A methionine at the very beginning of the chain marked this site on the phage PhiH1 repressor protein from Halobacteria, with helices and loops supplying the surrounding surface. Every structure here was predicted, and every change in binding was a model's estimate rather than a measurement.

Target sequence: MVPADPSILEFLHSARDPYGDPAILSPSTVSKNVPFGADHVGTRLREDLQDNGLVEQTERGYYRLTPMGDRLMSGEIRPDELSDG

Starting antibody Fv: VH: DVQLQESGPSLVKPSQTLSLTCSVTGDSVSSKEWSWIRKFPGNRLEYMGYVPTSGDAYYNPSLKSRISITRDTSKNQYYLDLNSVTTEDTATYYCANSEFDYWGQGTLVTVSA VL: DIVLTQSPATLSVTPGNSVSLSCRASQSVLFFVHWYQQKSHESPRLLIKYASVRVSGIPSRFRGRGRGTRFRLSINSVETEDFGMYFCQQILSAALTFGGGTKLEIK

Folding the sequences together gives this model.
Amino acid sequence: MVPADPSILEFLHSARDPYGDPAILSPSTVSKNVPFGADHVGTRLREDLQDNGLVEQTERGYYRLTPMGDRLMSGEIRPDELSDG
Amino acid sequence: DVQLQESGPSLVKPSQTLSLTCSVTGDSVSSKEWSWIRKFPGNRLEYMGYVPTSGDAYYNPSLKSRISITRDTSKNQYYLDLNSVTTEDTATYYCANSEFDYWGQGTLVTVSA
Amino acid sequence: DIVLTQSPATLSVTPGNSVSLSCRASQSVLFFVHWYQQKSHESPRLLIKYASVRVSGIPSRFRGRGRGTRFRLSINSVETEDFGMYFCQQILSAALTFGGGTKLEIK
């Protein structure tokens, strides 16, 4: 992870829909709430955070925490409980 | 293998700008995120900031008015500029990738009249 | 800023004995703690990521544990090469901070 990643994940974890599920957000919206620009946020969401199974793209330009990402940020699982894949 | 090497002056006078270069081999400076860290006498480490692939750097708020981190992709280098230094900026300066698994050897910079 | 307090400041140990180093955060950082070793005249070496994940090539005698505000680095059967400084780092806040360090020295 680079320094932006925990901030992005923490914001995605805090943002909920009316049913308590992770909200669907754009990089532009996330970047207004973390100290990083939209291009950098977008790169992190599209690449490392998605590749590690922590976020998912719901449609072009929109992302949310996966169930794995949500459990990790709530403290329900530990990093060493994640698969190596 | 990624390798990083700091270079620059070892002695800077108070009120001047401290300017350091990190030379990167084994990876492209434009494709990754690159950090600066310093270690004060007495073993206190301070994170200074990083330049991401977008080029829009993040700075530790404690340094925000004095610090600049930039890069030159044609030379495969990135840079630290710290303005208006005092003797309290005397430290060993490290460059590192922003996942912190590759570090330069460090360079001691002394700020003295 | 999130303050990390490491204890003890210095830990004297005979090689072959086991030790545990403490790192306490001023507020919860979940599992977002890294541990580093720094020997004399060397750069910091990343040992443990995310509180508990050992970096490839780090000996199994190093083990990290903890979550929230309390973290520990254990070294089973300390070897002579293990003496030096140990630092924890929080990475939850983008304004990354380090602990003050624990010096591991020969008794």
């Amino acid at each position: 992870m680079v320094p932006a990643d925990p901030s992005i994940l923490e914001f995605l974890h805090s943002a909920r829909d009316p049913y308590g599920d992770p909200a669907i957000l754009s990089p532009s919206t996330v970047s207004k709430n973390v100290p990083f620009g939209a291009d950098h946020v977008g790169t992190r969401l599209r690449e490392d955070l998605q590749d590690n199974g922590l976020v998912e793209q719901t449609e072009r330009g929109y992302y949310r925490l996966t169930p794995m990402g949500d459990r990790l940020m709530s403290g329900e699982i530990r990093p060493d409980e994640l698969s190596d894949g | 293998d990624v390798q990083l090497q700091e270079s620059g002056p070892s002695l800077v006078k108070p009120s001047q700008t401290l300017s350091l270069t990190c030379s990167v081999t084994g990876d492209s400076v434009s494709s990754k995120e690159w950090s600066w860290i310093r270690k004060f006498p007495g073993n206190r480490l301070e994170y200074m900031g990083y330049v991401p692939t977008s080029g829009d750097a993040y700075y530790n708020p404690s340094l925000k008015s004095r610090i600049s981190i930039t890069r030159d992709t044609s030379k495969n280098q990135y840079y630290l500029d710290l303005n208006s230094v005092t003797t309290e900026d005397t430290a060993t300066y490290y460059c590192a990738n922003s996942e912190f698994d590759y570090w330069g050897q460090g360079t001691l910079v002394t700020v003295s009249a | 800023d999130i303050v990390l307090t490491q204890s003890p400041a210095t830990l004297s140990v005979t090689p072959g004995n086991s030790v545990s180093l403490s790192c306490r955060a001023s507020q919860s950082v979940l599992f977002f703690v890294h541990w580093y070793q720094q020997k004399s005249h060397e750069s910091p070496r990343l040992l443990i990521k995310y509180a508990s994940v050992r970096v490839s090539g780090i000996p199994s005698r190093f083990r990290g544990r903890g979550r929230g505000t309390r973290f520990r680095l254990s070294i089973n059967s300390v070897e002579t090469e293990d003496f030096g400084m140990y630092f924890c780092q929080q990475i939850l806040s983008a304004a990354l901070t380090f602990g003050g360090g624990t010096k591991l020295e020969i008794k």

Numbering runs sequentially along each chain. Binder residues are marked VH or VL, and unmarked residues belong to the target. Each mutant was built on and compared with the reference, the best design up to that point.

## Mutant 1: VH 52 and 58

Two swaps were made in CDR-H2: P to H at position 52 and Y to L at position 58. The proline had rested against H40, the tyrosine against P35 and F36. The mutant scored below the reference. VH H52 still met H40, but VH L58 missed P35, and VH Y50 lost its hydrogen bond to the A4 backbone. Leucine may have been too short to span both loop residues.

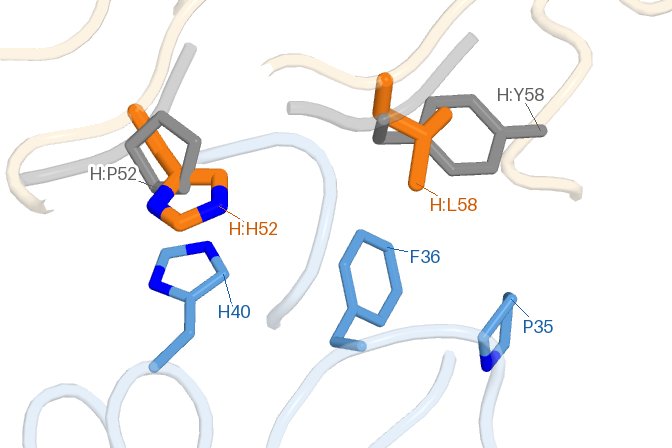
VH Y to L at position 58 and P to H at position 52 near P35, F36 and H40, with old side chains gray, new ones orange and target residues blue. Only one of the repeated predictions is pictured each time, with dashes for its possible hydrogen bonds; the text goes by what most predictions agree on, which may be fewer bonds.

## Mutant 2: VH 58 and 99

VH took Y to K at position 58, over P35 and F36, and E to D at position 99 in CDR-H3. The glutamate had lain against M1 and hydrogen-bonded to its backbone, close to the like-charged D48. The pair was predicted to impair binding severely. VH D99 kept only the hydrogen bond, VH K58 missed P35, and VH E33 lost its salt bridge to R44. Reduced nonpolar contact at both positions probably contributed.

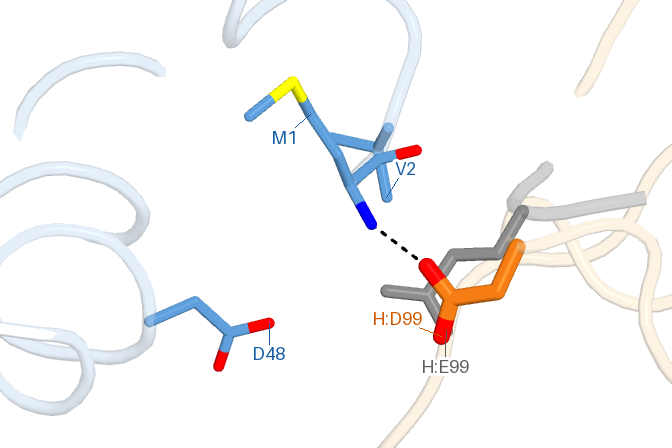
VH E to D at position 99, with M1, V2 and D48.

## Mutant 3: VH 50 and VL 53

The swaps were Y to R at position 50 in CDR-H2 and V to I at position 53 in CDR-L2. The tyrosine had touched P3, F36 and H40, hydrogen-bonding to H40 and the A4 backbone; the valine had touched P79 and D80. This mutant came out far behind in the prediction. It could not be placed reliably on the target, so its contacts were unknown. Replacing a well-connected ring with a flexible cation was the likelier cause.

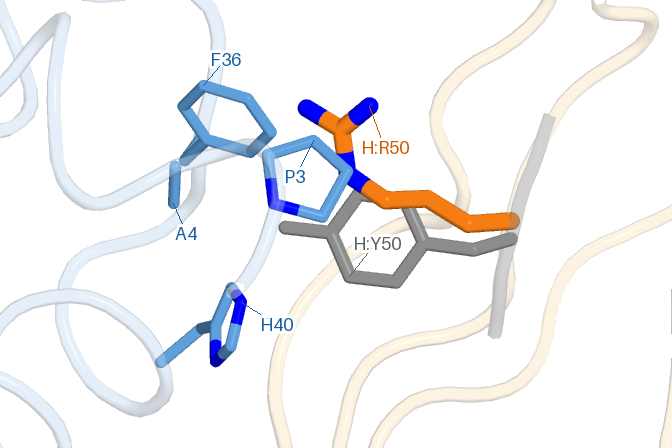
VH Y to R at position 50, laid onto the earlier design's pose beside P3, A4, F36 and H40.

## Mutant 4: VH 98 and VL 32

S to G at position 98 in CDR-H3 accompanied F to L at position 32 in CDR-L1. The serine had contacted V2, and the phenylalanine M1, P6 and M73. The swaps were expected to reduce affinity. VH G98 only grazed the target, and VL L32 retained just P6. Both apparently left nonpolar surface uncovered.

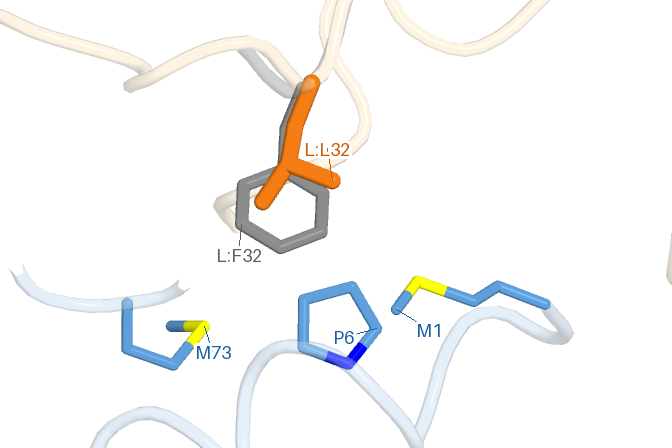
VL F to L at position 32, with M1, P6 and M73.

## Mutant 5: VH 52 and 100

VH received P to R at position 52, beside H40, and F to L at position 100, a CDR-H3 residue without steady target contact. The result scored far below the reference. VH R52 still touched H40 and VH L100 stayed out of contact, but the bonds from VH E33 to R44 and VH Y50 to A4 disappeared. Proline and phenylalanine may have helped shape their loops.

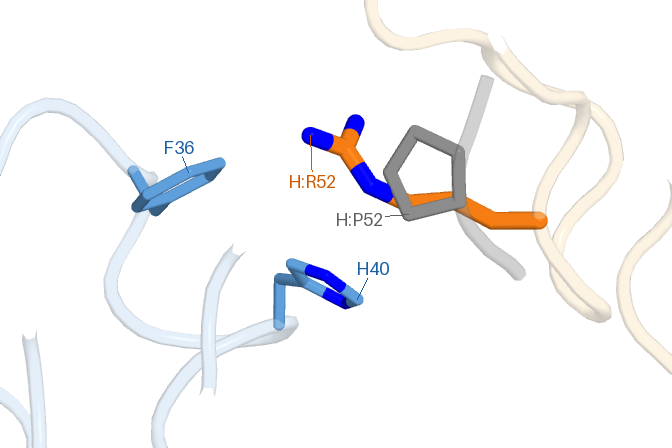
VH P to R at position 52, with F36 and H40.

## Mutant 6: VL 31 and 96

VL took F to P at position 31 in CDR-L1, which had covered L72 and P79, and L to R at position 96 in CDR-L3, which had touched P3. A large loss of affinity was expected, and no trustworthy binding geometry emerged. Proline could have distorted its loop, while arginine brought charge to a nonpolar contact.

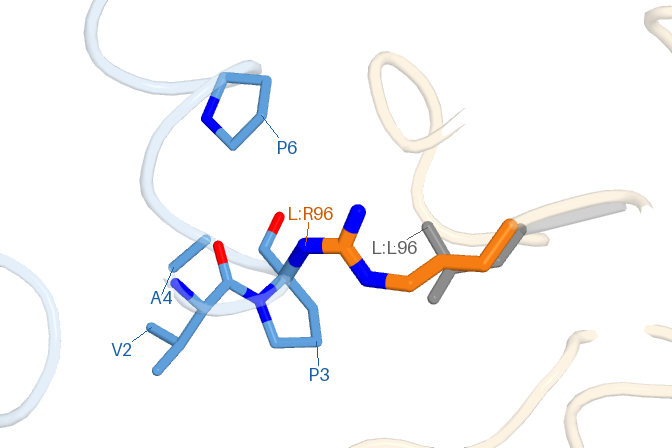
VL L to R at position 96, with V2, P3, A4 and P6.

## Mutant 7: VH 100 and VL 92

F to I at position 100 of VH, which lacked steady target contact, was paired with L to M at position 92 in CDR-L3, against E10. The mutant came out behind in the prediction. Neither position changed partners, yet VH lost polar bonds to M1, A4 and R44, and VL R67 neared the like-charged R78. An indirect shift in fit seemed plausible.

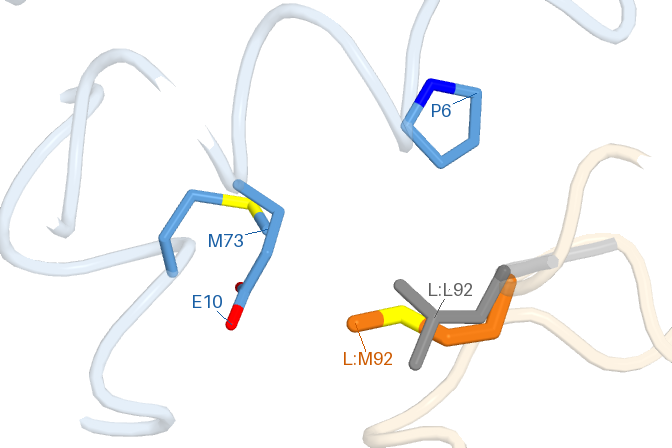
VL L to M at position 92, with P6, E10 and M73.

## Mutant 8: VH 98 and VL 52

The swaps were S to L at position 98 of VH, against V2, and S to Y at position 52 in CDR-L2, which had only brushed D80. They were predicted to impair binding. VH L98 added P3 and VL Y52 reached R78, P79 and D80, but other VH residues lost their hold on A4 and P35. The extra bulk may have displaced neighbouring contacts.

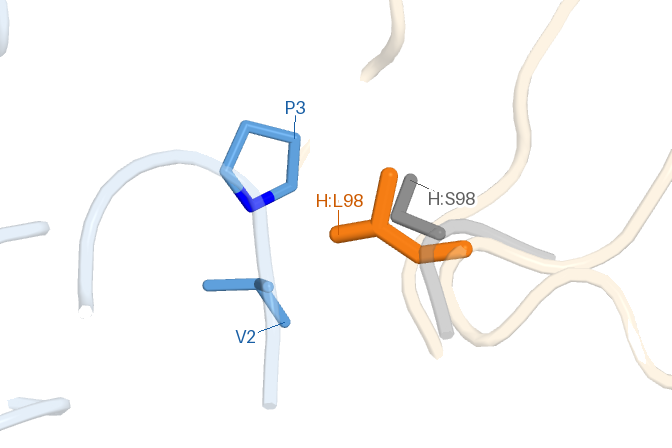
VH S to L at position 98, with V2 and P3.

## Mutant 9: VH 98 and 99

CDR-H3 took S to V at position 98, next to V2, and E to F at position 99, the hydrogen-bond partner of M1. This mutant scored below the reference. VH V98 touched V2 and P3, and VH F99 touched M1 and V2, but the hydrogen bond vanished and VH E33 lost its contacts. Removing the charge near D48 apparently did not compensate.

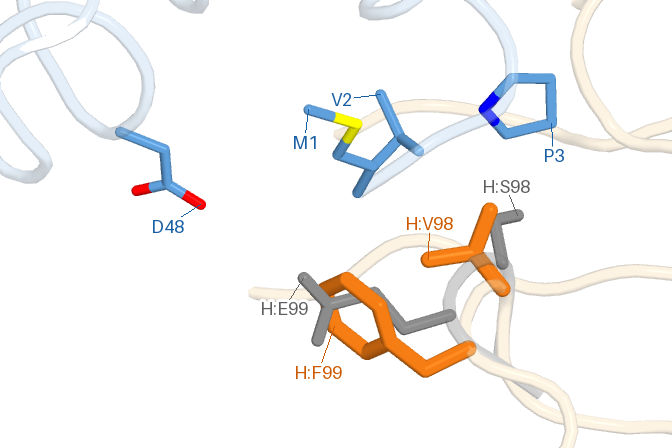
VH E to F at position 99 and S to V at position 98, with M1, V2, P3 and D48.

## Mutant 10: VH 33 and 98

VH received E to D at position 33 in CDR-H1 and S to A at position 98. Both old residues had touched V2, and the glutamate had also met H40 and formed a salt bridge with R44. The pair was predicted to improve binding and became the reference. VH D33 and VH A98 contacted only V2, which VH E99 now reached too. The salt bridge was thus dispensable, and compact side chains perhaps fitted better around V2.

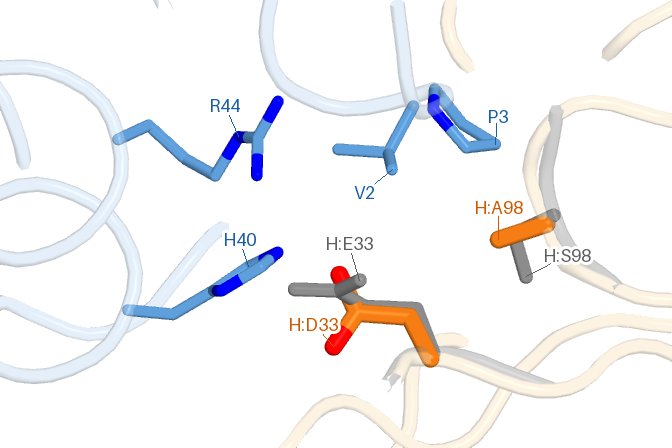
VH E to D at position 33 and S to A at position 98, with V2, P3, H40 and R44.

## Mutant 11: VH 58 and VL 32

Y to S at position 58 of VH, over P35 and F36, came with F to Y at position 32 of VL, against M1, P6 and M73. The prediction put this mutant behind. VL Y32 kept those partners and added a hydrogen bond to E10, whereas VH S58 missed P35. That suggested the missing VH ring was the greater cost.

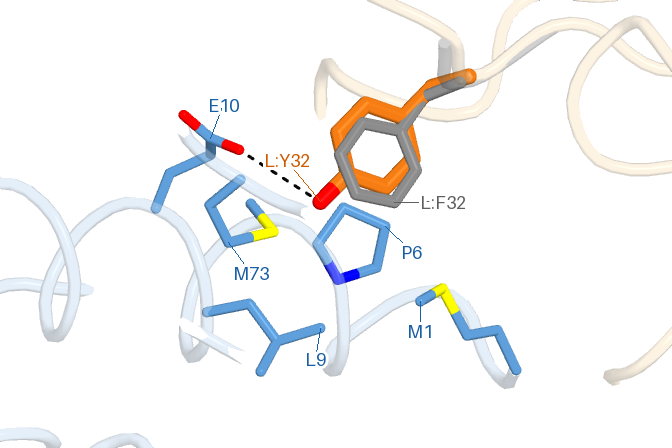
VL F to Y at position 32, with M1, P6, L9, E10 and M73.

## Mutant 12: VH 54 and VL 53

The swaps were S to N at position 54 in CDR-H2, touching H40, and V to K at position 53 of VL, touching P79 and D80. They were expected to reduce affinity. VH N54 moved to D39, and VL K53 found no steady partner despite the nearby acid. Lysine probably gave up packing without gaining a salt bridge.

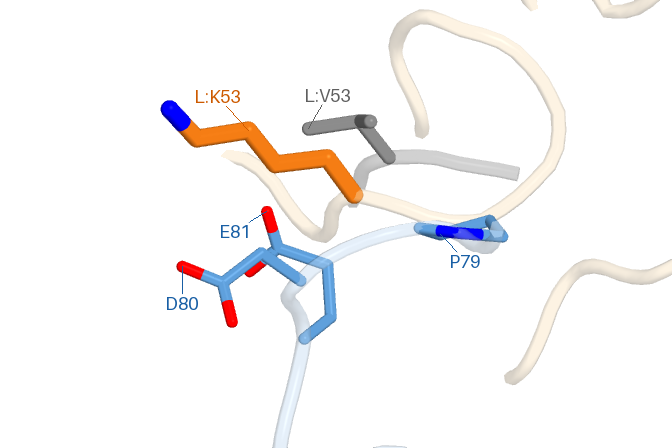
VL V to K at position 53, with P79, D80 and E81.

## Mutant 13: VL 32 and 92

VL took F to I at position 32, against M1, P6 and M73, and L to Y at position 92, against E10. The mutant scored far below the reference. VL Y92 kept E10, but VL I32 reached only P6. Like leucine, isoleucine seemed unable to bridge the two methionines.

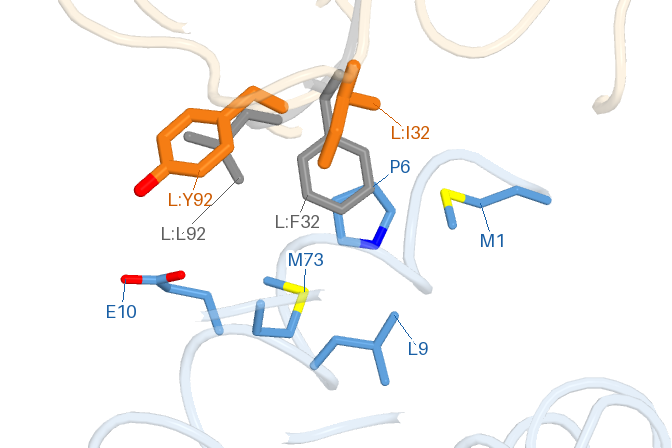
VL F to I at position 32 and L to Y at position 92, with M1, P6, L9, E10 and M73.

## Mutant 14: VL 31 and 52

VL received F to L at position 31, by then covering L72, M73 and P79, and S to Q at position 52, by then hydrogen-bonded to D80. Predicted binding was essentially unchanged, and the reference stayed. VL Q52 barely reached P79, while VL L31 and VL V53 shifted onto L82. New contacts at this edge apparently offset the lost ones.

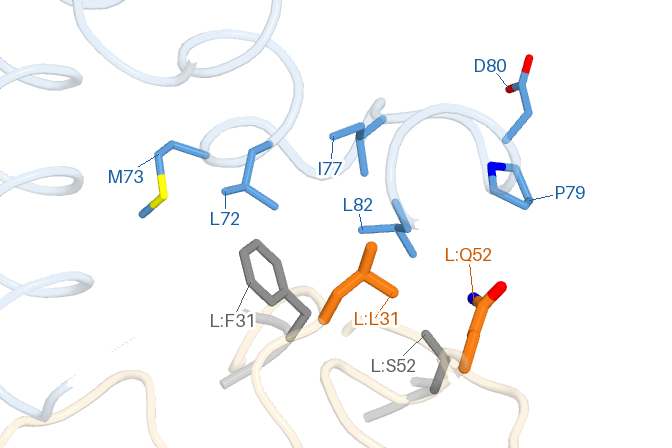
VL F to L at position 31 and S to Q at position 52, with L72, M73, I77, P79, D80 and L82.

## Mutant 15: VL 30 and 32

CDR-L1 took L to W at position 30, which had skimmed M73, and F to H at position 32, against M1, P6 and M73. The swaps were predicted to impair binding sharply. VL W30 settled on M73, but VL H32 held only P6. A smaller, more polar ring probably suited the methionines poorly.

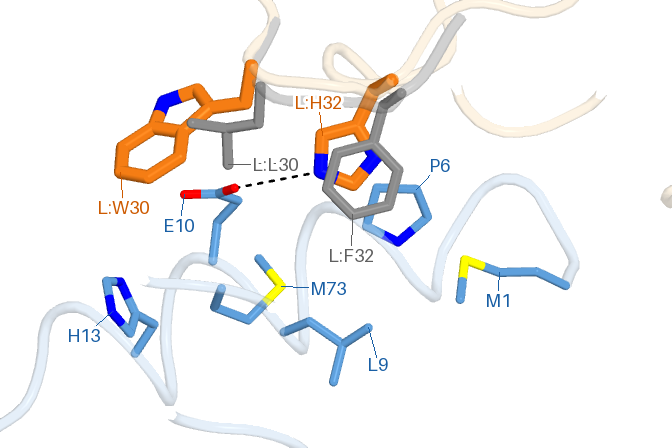
VL F to H at position 32 and L to W at position 30, with M1, P6, L9, E10, H13 and M73.

## Mutant 16: VL 30 and 50

VL received L to Y at position 30, at the fringe of M73, and Y to N at position 50 in CDR-L2. The old tyrosine had touched M1 and P79 and hydrogen-bonded to the M1 backbone. This mutant came out ahead in the prediction and became the reference. VL Y30 lay against M73 and hydrogen-bonded to E10, while VL N50 kept only P79. VL F32 gained L9, and VL S52 and VL R67 gained backbone hydrogen bonds to D80 and L72, perhaps reflecting a closer fit.

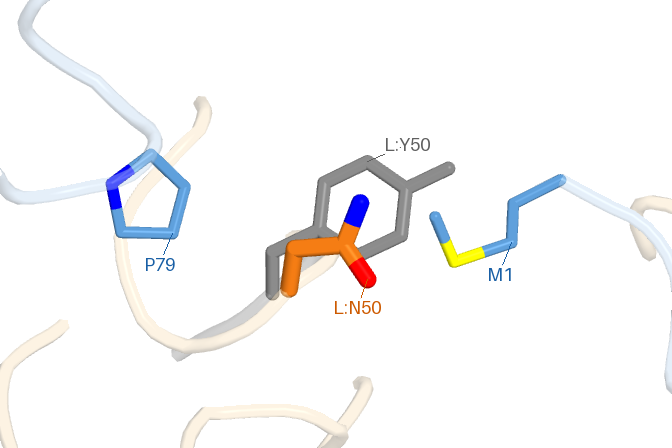
VL Y to N at position 50, with M1 and P79.

## Mutant 17: VH 98 and VL 30

Two swaps restored starting residues: A to S at position 98 of VH, against V2, and Y to L at position 30 of VL, against E10 and M73. The mutant scored level with the reference, which was retained. VH S98 still touched V2, while VL L30 lost E10 and barely met M73. Unless these effects cancelled, the earlier gains probably owed more to VH D33 and VL N50.

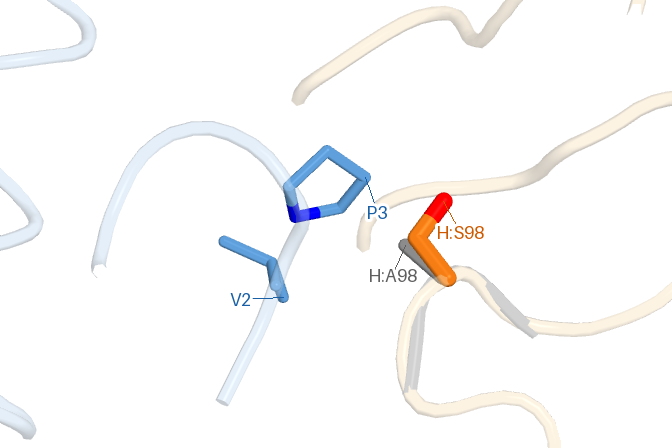
VH A to S at position 98, with V2 and P3.

## Mutant 18: VH 33 and 50

VH took D to Y at position 33, against V2, and Y to W at position 50, which had touched P3 and F36 and hydrogen-bonded to A4 and H40. The pair was expected to reduce affinity. VH Y33 gained a hydrogen bond to H40, but VH W50, though still packed, lost both of its own. VH A98 also slipped from V2 to P3, suggesting crowding by the larger side chains.

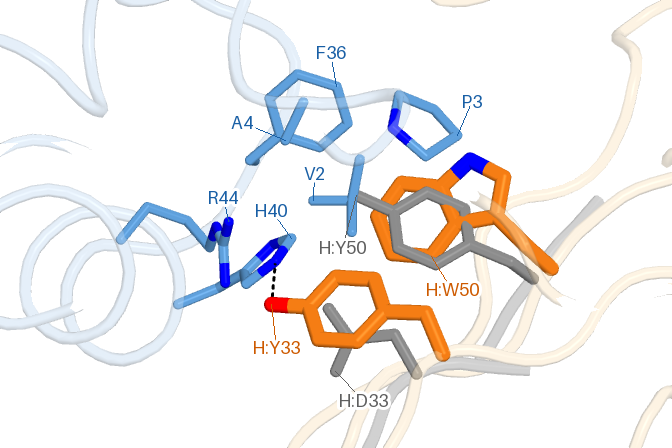
VH Y to W at position 50 and D to Y at position 33, with V2, P3, A4, F36, H40 and R44.

## What the target asked for

Mutant 16 was the best design overall, scoring far above the start with a confidently predicted interface. It carried VH D33, VH A98, VL Y30 and VL N50.

Final design: VH: DVQLQESGPSLVKPSQTLSLTCSVTGDSVSSKDWSWIRKFPGNRLEYMGYVPTSGDAYYNPSLKSRISITRDTSKNQYYLDLNSVTTEDTATYYCANAEFDYWGQGTLVTVSA VL: DIVLTQSPATLSVTPGNSVSLSCRASQSVYFFVHWYQQKSHESPRLLIKNASVRVSGIPSRFRGRGRGTRFRLSINSVETEDFGMYFCQQILSAALTFGGGTKLEIK

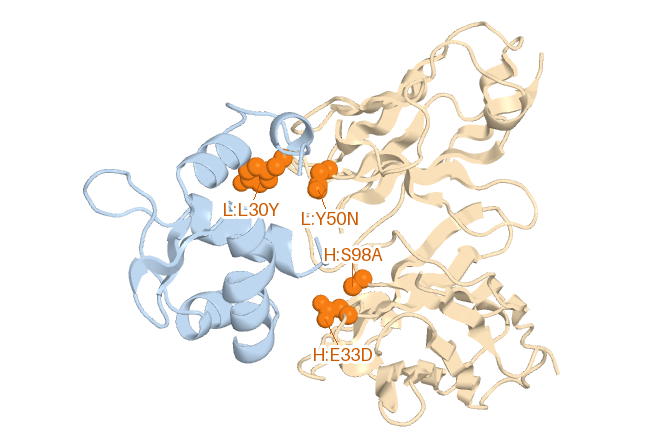
The whole final complex, with the target pale blue, the binder pale orange and side chains that differ from the start as orange spheres.

Because swaps came in pairs, the preferences of single positions remained inferences. The predictions favored three aromatic anchors: VL F32 across M1, P6 and M73, VH Y50 bonded to A4 and H40, and VH Y58 over P35 and F36. Around the target's first residues, they favored aspartate at VH 33, alanine or serine at VH 98, and glutamate at VH 99 to reach M1. Asparagine at VL 50 suited the P79 side, while VL 30 and VL 31 allowed some variety.

The predictions disfavored shrinking the anchors, adding bulk beside V2, replacing VH P52 or VH F100, and putting arginine or lysine where nonpolar side chains had packed. Close fit around the target's first residues appeared to matter more than preserving the salt bridge to R44.